# Editing a nanobody against a helical surface of an EthD domain

A protein surface that mixes hydrocarbon with charge poses two chemical problems at once. A binder must cover the nonpolar side chains closely enough to displace water, without leaving the neighbouring charged groups buried and unpaired. The site examined here, on an EthD domain-containing protein from Mesorhizobium sp. 131-2-1, was of this kind: its mostly helical surface placed valine, leucine, isoleucine and alanine beside lysines and acidic residues.

Target sequence: MAKMLVIYKTPADPEAFDRHYFEVHVPLAKKLPGLRRYDISRRPIIKRSAGEMPYLVGTLYFDSLADMQSAFATEIGIACAADRRILAPGDDDLTMLLFDVDEV

Starting nanobody (VHH) sequence: QVQLVETGGGLVQAGGSLRLSCAASGNTSGIIVMGWFRQAPGKQRELVAAIIAKRIEFYADSVKGRFTISRDNTKGSVYLQMNSLKPEDTAVYYCAALDAGGTSKGYDYWGRGTQVTVSS

Co-folded model of the target and the binder:
Amino acid sequence: MAKMLVIYKTPADPEAFDRHYFEVHVPLAKKLPGLRRYDISRRPIIKRSAGEMPYLVGTLYFDSLADMQSAFATEIGIACAADRRILAPGDDDLTMLLFDVDEV
Amino acid sequence: QVQLVETGGGLVQAGGSLRLSCAASGNTSGIIVMGWFRQAPGKQRELVAAIIAKRIEFYADSVKGRFTISRDNTKGSVYLQMNSLKPEDTAVYYCAALDAGGTSKGYDYWGRGTQVTVSS
Repeated sequence: MAKMLVIYKTPADPEAFDRHYFEVHVPLAKKLPGLRRYDISRRPIIKRSAGEMPYLVGTLYFDSLADMQSAFATEIGIACAADRRILAPGDDDLTMLLFDVDEV
Repeated sequence: QVQLVETGGGLVQAGGSLRLSCAASGNTSGIIVMGWFRQAPGKQRELVAAIIAKRIEFYADSVKGRFTISRDNTKGSVYLQMNSLKPEDTAVYYCAALDAGGTSKGYDYWGRGTQVTVSS
């Protein structure tokens, strides 16, 4: 199993972010081939460490890192990546982590 | 339902320009991506350019700097301005749309295509 973790900072306009996220980004991402699950953080997020407060955490689940990378090479994956620039226009507006998962 | 109609294809000499138009009709309120694809004989269909959420432009590397996608906000028409055309741009060009509520994997609606032929 593999995960893509997308961590957004507080946007300049939270209402505009939420509208675009749910009306455009989520429906687009749900078309990704091989996507098993897609969930998001519920507000408020409880942060137990120093550093920037995240606004929204999205998690996409795939069978493997290879399947995830293949999905993002498709025309849908390219559109998702481009659409994230509407949600997070600055380089520091999101953190994105892709990894295989081991159960411990 | 959405119907897409392409116009503006034709024969042009290398170095020339063409402007493709895509008219969308029907219930377009759910459309979140409009794109141009092309397919040359014996090749797979490829994405050329797209406009996402009426704002973000994407271009394939092979057309960057030569092609421009744009949108008429009042009519909802989408255009592809193709400059500095090369023989390698010869293909059937398709307009396509992705609907947020659509059940297809990939793009939900496709035009019939318009032929672009670039002579040397």

Every structure and binding outcome described here was computed rather than measured. Residues are numbered sequentially along each chain, not by an antibody convention.

In the starting model, the nanobody's CDR1 loop met the target's Val24 and Leu28, while CDR2 lay along the helix running from Ile78 to Ile86. CDR3 gathered around the target's Lys31, and the framework reached Glu75. Each variant carried one edit and was compared with the reference, meaning the best design up to that point.

## 1. Variant I32Q

The first edit put glutamine in place of the binder's Ile32, a CDR1 residue that rested against the target's Val24 and Leu28. It was predicted to impair binding, and the starting design remained the reference. The variant could not be placed reliably on the target. A polar amide was probably a poor substitute for hydrocarbon against two side chains that offer no hydrogen bonds.

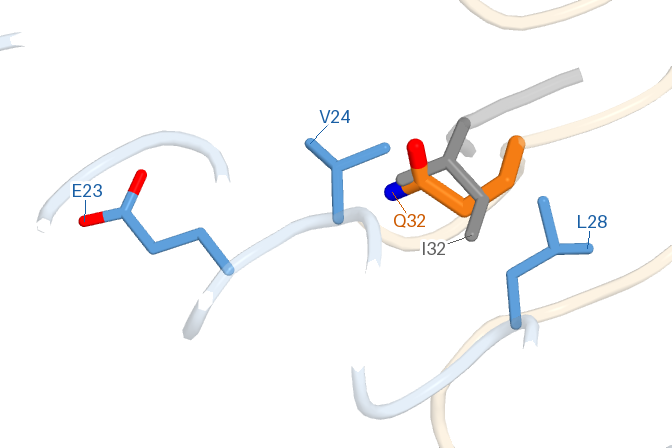
The I32Q edit beside the target's Glu23, Val24 and Leu28, with the old side chain gray, the new one orange and target residues blue. These views use one predicted model apiece and draw its polar contacts as dashes; the text counts only contacts that most of the models share.

## 2. Variant D108Y

Asp108, in the binder's CDR3, formed a salt bridge with the target's Lys31. With tyrosine in its place the design was inferior by the score and was set aside. No dependable binding geometry emerged. A neutral phenol cannot balance the lysine's charge, so the lost ion pair was a likely cause, although the added bulk may have contributed.

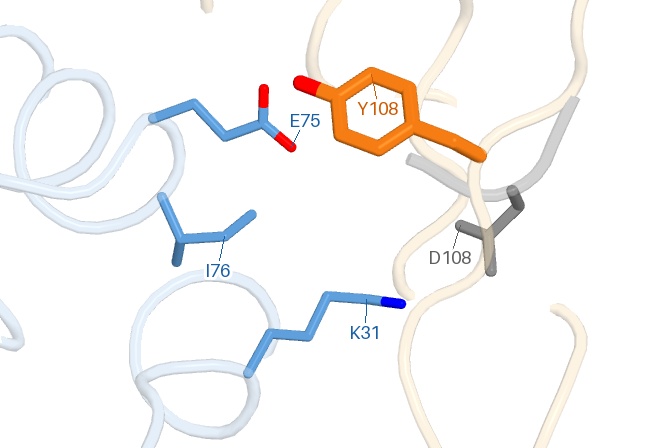
D108Y overlaid on the earlier design's pose, with the target's Lys31, Glu75 and Ile76.

## 3. Variant I56S

In CDR2, serine replaced Ile56, which had leaned on the target's Ala82 and Ile86. The edit was predicted to improve binding, and this variant became the reference. Ser56 still touched Ile86 but no longer packed against Ala82. Less packing does not explain a gain, but a small hydroxyl-bearing residue may have sat more easily beside this helix, where it could bond to water or backbone.

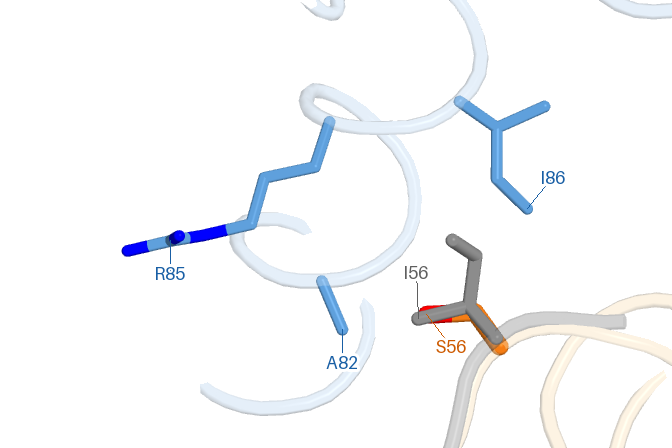
I56S near the target's Ala82, Arg85 and Ile86.

## 4. Variant L98I

Leu98 of CDR3, in contact with the target's Leu28 and Lys31, was exchanged for its isomer isoleucine. Predicted binding received a large boost, and the edit was carried forward. Ile98 had the same partners, so the contacts alone did not account for the difference. Isoleucine branches closer to the backbone, which may have improved the fit or steadied the base of the loop.

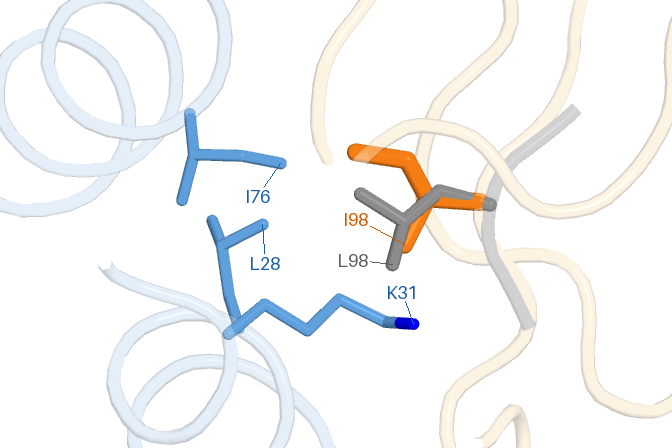
L98I with the target's Leu28, Lys31 and Ile76.

## 5. Variant G102F

The binder's Gly102, in CDR3, hydrogen-bonded through its backbone to the target's Lys31. Phenylalanine here was predicted to diminish binding sharply and was not adopted. The backbone bond survived, and the binder's Tyr107 even gained contact with the target's Ile76. The penalty was therefore not evident from the contacts; perhaps the loop accommodated a large ring poorly when it gave that ring nothing to rest on.

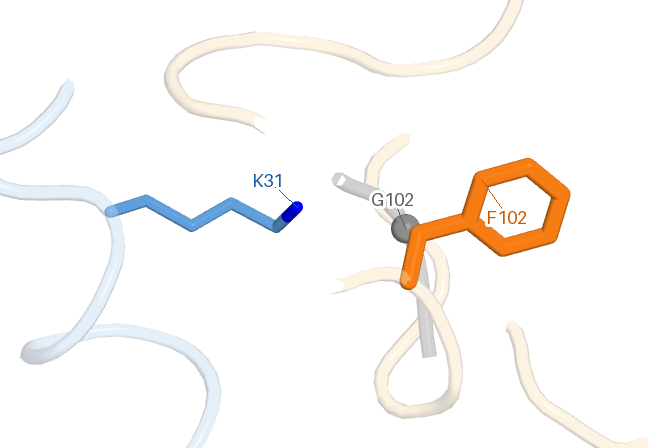
G102F beside the target's Lys31.

## 6. Variant G106F

Further along CDR3, phenylalanine was substituted for Gly106, which only grazed the target's Lys31 and Ile76. The result was far inferior by the score, leaving the reference unchanged. The prediction did not settle on a trustworthy complex. Light contact at a glycine need not imply spare room, and the ring may have crowded the target or disturbed a backbone conformation that suited glycine.

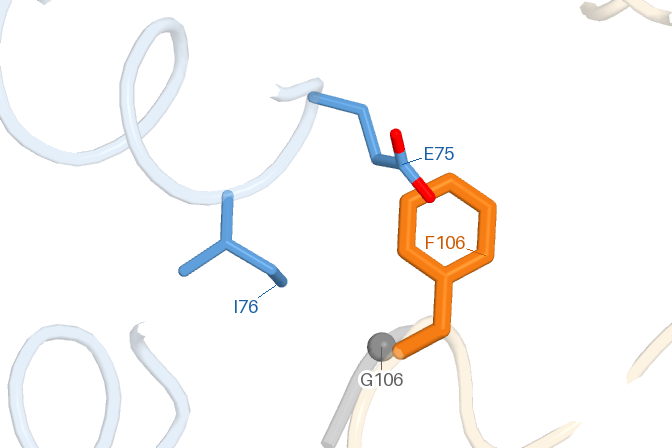
G106F superimposed on the earlier design's pose, with the target's Glu75 and Ile76.

## 7. Variant A53F

Ala53 in CDR2 made only slight contact with the target's His20, Val24, Asp83 and Ile86. Enlarging it to phenylalanine was predicted to impair binding severely, and alanine was kept. The ring did pack against His20 and Val24, so added contact was no guarantee of a better design. Making room for it may have shifted the loop from a position that suited a plain methyl group.

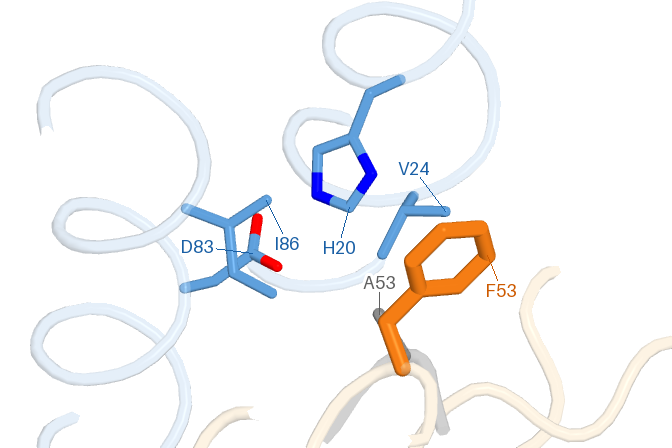
A53F among the target's His20, Val24, Asp83 and Ile86.

## 8. Variant G106Y

Tyrosine was next placed at the binder's Gly106, on the fringe of the target's Lys31 and Ile76. Predicted binding was greatly diminished, and the edit was dropped. As with phenylalanine, the arrangement of the two proteins was uncertain. The hydroxyl brought no rescue, which suggested that the trouble lay in the bulk of the ring or the loss of glycine's flexibility.

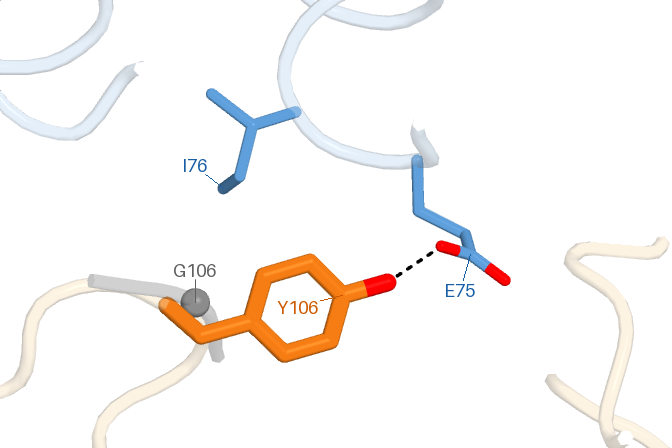
G106Y near the target's Glu75 and Ile76.

## 9. Variant E57R

This edit reversed the charge of Glu57, a CDR2 residue that just brushed the target's Arg85. The variant was about level by the score, so the reference stood. Arg57 made no consistent contact with the target. Indifference to a charge reversal suggested that this position faced mostly solvent and that the glutamate had contributed little.

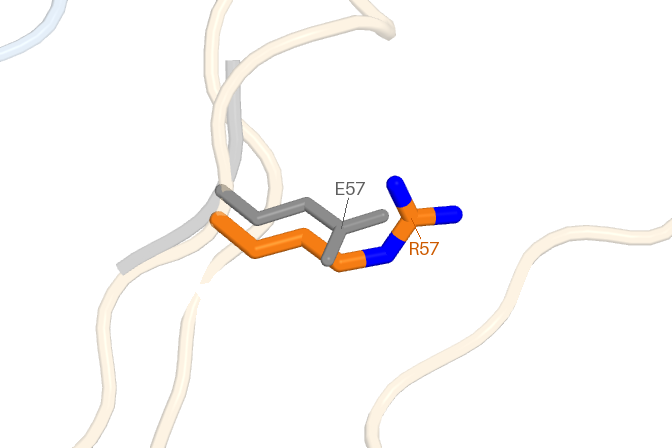
The E57R edit, with no target residue near enough to be drawn.

## 10. Variant K105Y

Lys105 of the binder's CDR3 lay against the target's Lys31 and hydrogen-bonded to the backbone of its Lys30. Changing it to tyrosine was predicted to impair binding greatly, and the lysine stayed. No reliable pose was found. Lysine carries a charged hydrogen-bond donor on a slender, flexible chain, and a rigid ring probably could not reach the target's backbone in the same way.

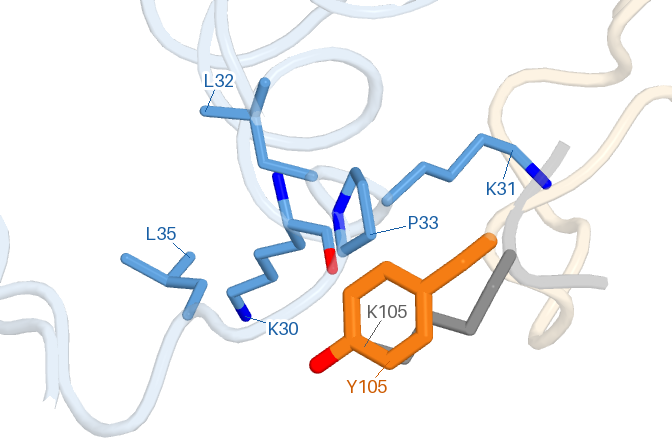
Tyrosine of K105Y, laid onto the earlier design's pose, with the target's Lys30, Lys31, Leu32, Pro33 and Leu35.

## 11. Variant I52Y

The binder's Ile52, in CDR2, sat against the target's Ala79, Ala82 and Asp83. Its tyrosine variant proved far inferior by the score and was discarded. The model gave no credible placement on the target. Alanines let a partner come close to a helix, and this shallow surface probably required a particular shape that isoleucine had and tyrosine lacked.

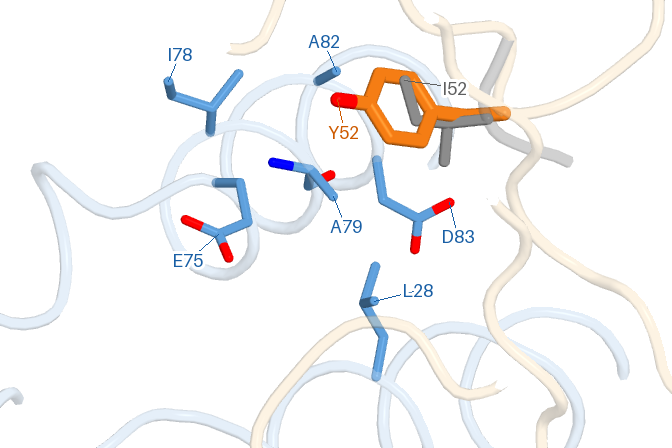
I52Y overlaid on the earlier design's pose, with the target's Leu28, Glu75, Ile78, Ala79, Ala82 and Asp83.

## 12. Variant G102V

Valine was introduced at the binder's Gly102, whose backbone bonded to the target's Lys31. This edit was predicted to boost binding and entered the reference. The bond persisted, the binder's Lys105 gained a hydrogen bond to the backbone of the target's Leu32, and its Tyr107 reached Ile76. Meanwhile, the binder's Ser56 lost a hydrogen bond to the backbone of Ala82.

Because the Tyr107 contact had also appeared with phenylalanine, it could not explain the gain alone. A compact, β-branched side chain may have restrained CDR3 in a useful conformation without the burden of a ring.

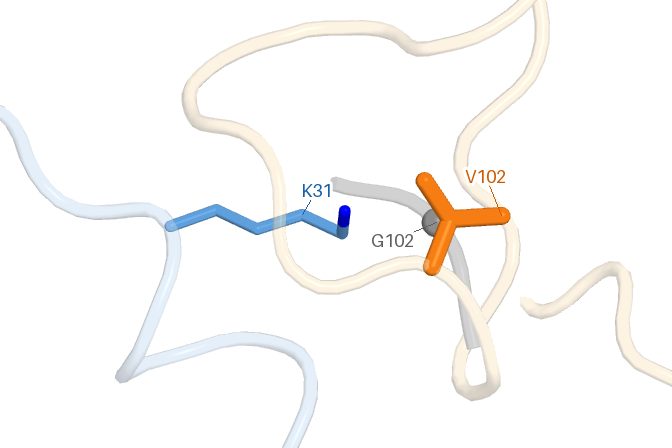
G102V next to the target's Lys31.

## 13. Variant I52L

Leucine was substituted for the binder's Ile52, which covered the target's Ala79, Ala82 and Asp83. The edit was predicted to diminish binding drastically, and isoleucine was retained. Despite the unchanged size and similar hydrophobicity, the variant had no well-defined pose. As at position 98, the location of the branch seemed to matter, whether for the fit to the target or for the local backbone.

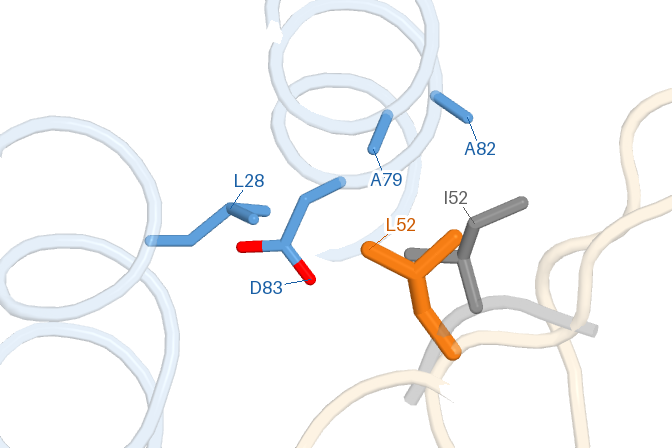
I52L with the target's Leu28, Ala79, Ala82 and Asp83.

## 14. Variant G106D

Aspartate replaced the binder's Gly106, which lightly touched the target's Lys31 and Ile76. The variant was inferior by the score, though less so than the aromatic ones, and was not kept. Asp106 made the same faint contacts and formed no salt bridge with Lys31. All the substitutions here were consistent with a tight or conformationally demanding position that suited glycine best.

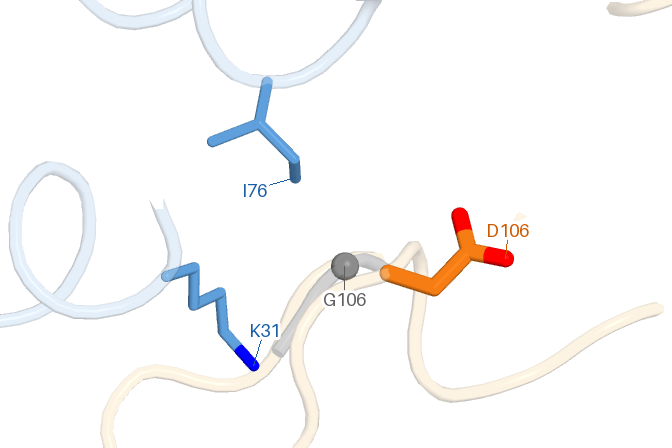
G106D beside the target's Lys31 and Ile76.

## 15. Variant K105L

By this stage the binder's Lys105 bonded to the backbone of both Lys30 and Leu32 of the target while resting on Lys31. Leucine in its place was predicted to impair binding severely, so the reference was unaltered. The complex could no longer be modelled with confidence. Leucine offers hydrocarbon but no side-chain donor, which, together with the tyrosine result, pointed to the importance of lysine's amino group and reach.

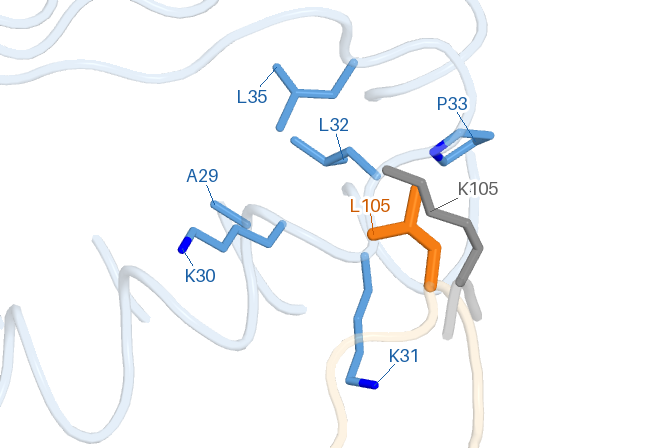
K105L superimposed on the earlier design's pose, with the target's Ala29, Lys30, Lys31, Leu32, Pro33 and Leu35.

## 16. Variant F58Y

Phe58 in CDR2 lay on the target's Ile78, and this edit added a hydroxyl to its ring. Predicted binding was essentially unchanged, and phenylalanine remained in the reference. Tyr58 made the same contact with Ile78. The ring presumably did the work in both designs, with the hydroxyl neither helping nor obstructing.

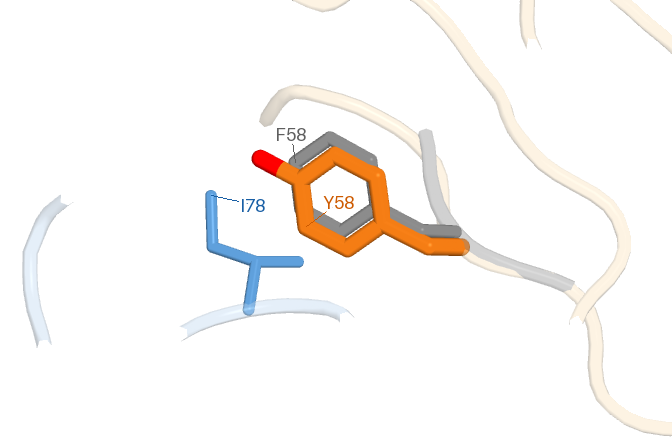
F58Y against the target's Ile78.

## 17. Variant I32R

Arginine took the place of the binder's Ile32 over the target's Val24 and Leu28. By the score the design was far inferior, and it went no further. Its position on the target was unresolved. Arginine and glutamine both brought polar groups to a nonpolar patch, and the length and full charge of arginine may have made it the poorer match.

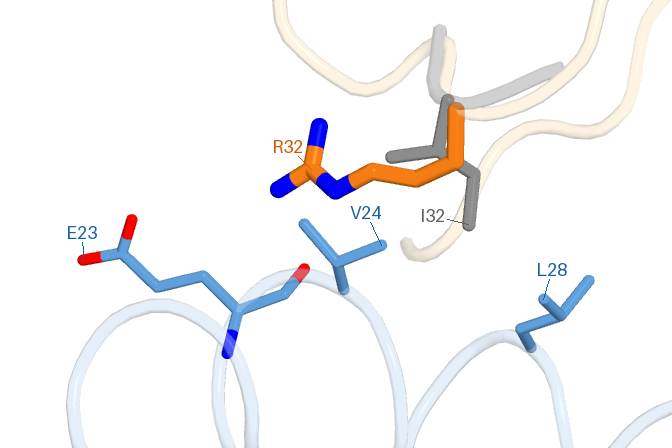
I32R laid onto the earlier design's pose, with the target's Glu23, Val24 and Leu28.

## 18. Variant A53P

Proline was substituted for the binder's Ala53, in glancing contact with the target's His20, Val24, Asp83 and Ile86. A steep loss of binding was predicted, and the edit was abandoned. No convincing pose remained. Proline restricts the backbone and removes its amide hydrogen, so it may have distorted CDR2, which seemed to tolerate neither added bulk nor added constraint here.

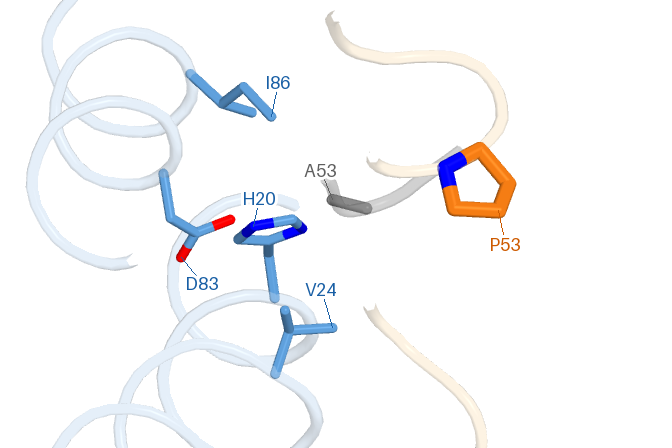
A53P overlaid on the earlier design's pose, with the target's His20, Val24, Asp83 and Ile86.

## 19. Variant S104G

Ser104 of CDR3, whose backbone hydrogen-bonded to the target's Lys31, was reduced to glycine. The variant was superior by the score and became the reference. Gly104 only skimmed Lys30 and Lys31, but the backbone of the binder's Asp99 now bonded to Lys31. Glycine's freedom may have let the loop settle differently around the lysine, exchanging one backbone bond for a better placed one.

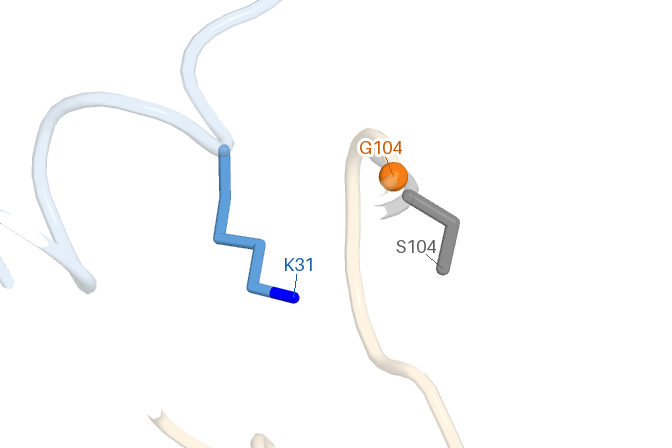
S104G near the target's Lys31.

## The final design and what the target favored

The best design combined I56S, L98I, G102V and S104G. It was far superior to the start by the score, and its interface was predicted with confidence.

Final nanobody sequence: QVQLVETGGGLVQAGGSLRLSCAASGNTSGIIVMGWFRQAPGKQRELVAAIIAKRSEFYADSVKGRFTISRDNTKGSVYLQMNSLKPEDTAVYYCAAIDAGVTGKGYDYWGRGTQVTVSS

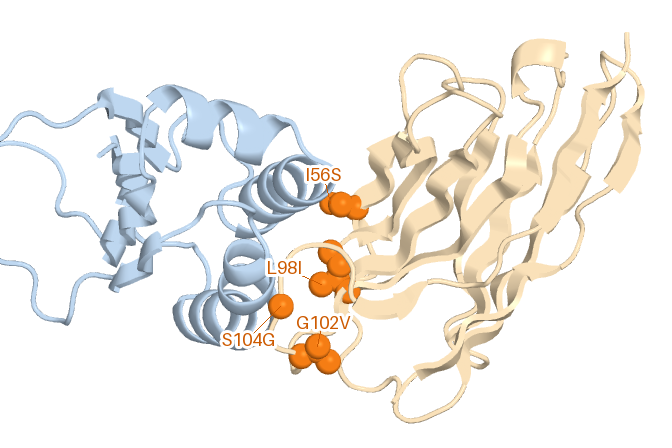
The whole final complex, with the target pale blue, the binder pale orange and the side chains that differ from the start as orange spheres.

The predictions favored a binder organized around the target's Lys31. In the final model, this residue formed a salt bridge with the binder's Asp108 and hydrogen bonds with the backbone of Asp99, Val102 and Gly106, while Ile98 and Lys105 lay against it. CDR3 was best served by an acid at 108, a lysine at 105 to reach the backbone of the target's Lys30 and Leu32, valine at 102, and glycine at 104 and 106.

For nonpolar packing, the predictions favored isoleucine at binder position 32 against Val24 and Leu28, at 52 against Ala79, Ala82 and Asp83, and at 98 against Leu28, Lys31 and Ile76. Position 53 did best as alanine and 56 as serine, while 58 accepted either phenylalanine or tyrosine over Ile78. The binder's Phe37, Leu47, Arg55, Ala100 and Tyr107 also contacted the target, but their preferences were not tested.

The changes to avoid, according to these models, were polar residues at 32, loss of the charged side chains at 105 and 108, proline at 53, and aromatic rings at 52, 53, 102 and 106. Even leucine was a poor stand-in for isoleucine at 52 and 98. Predicted binding to this surface depended more on exact side-chain shape and well-placed hydrogen bonds than on added bulk.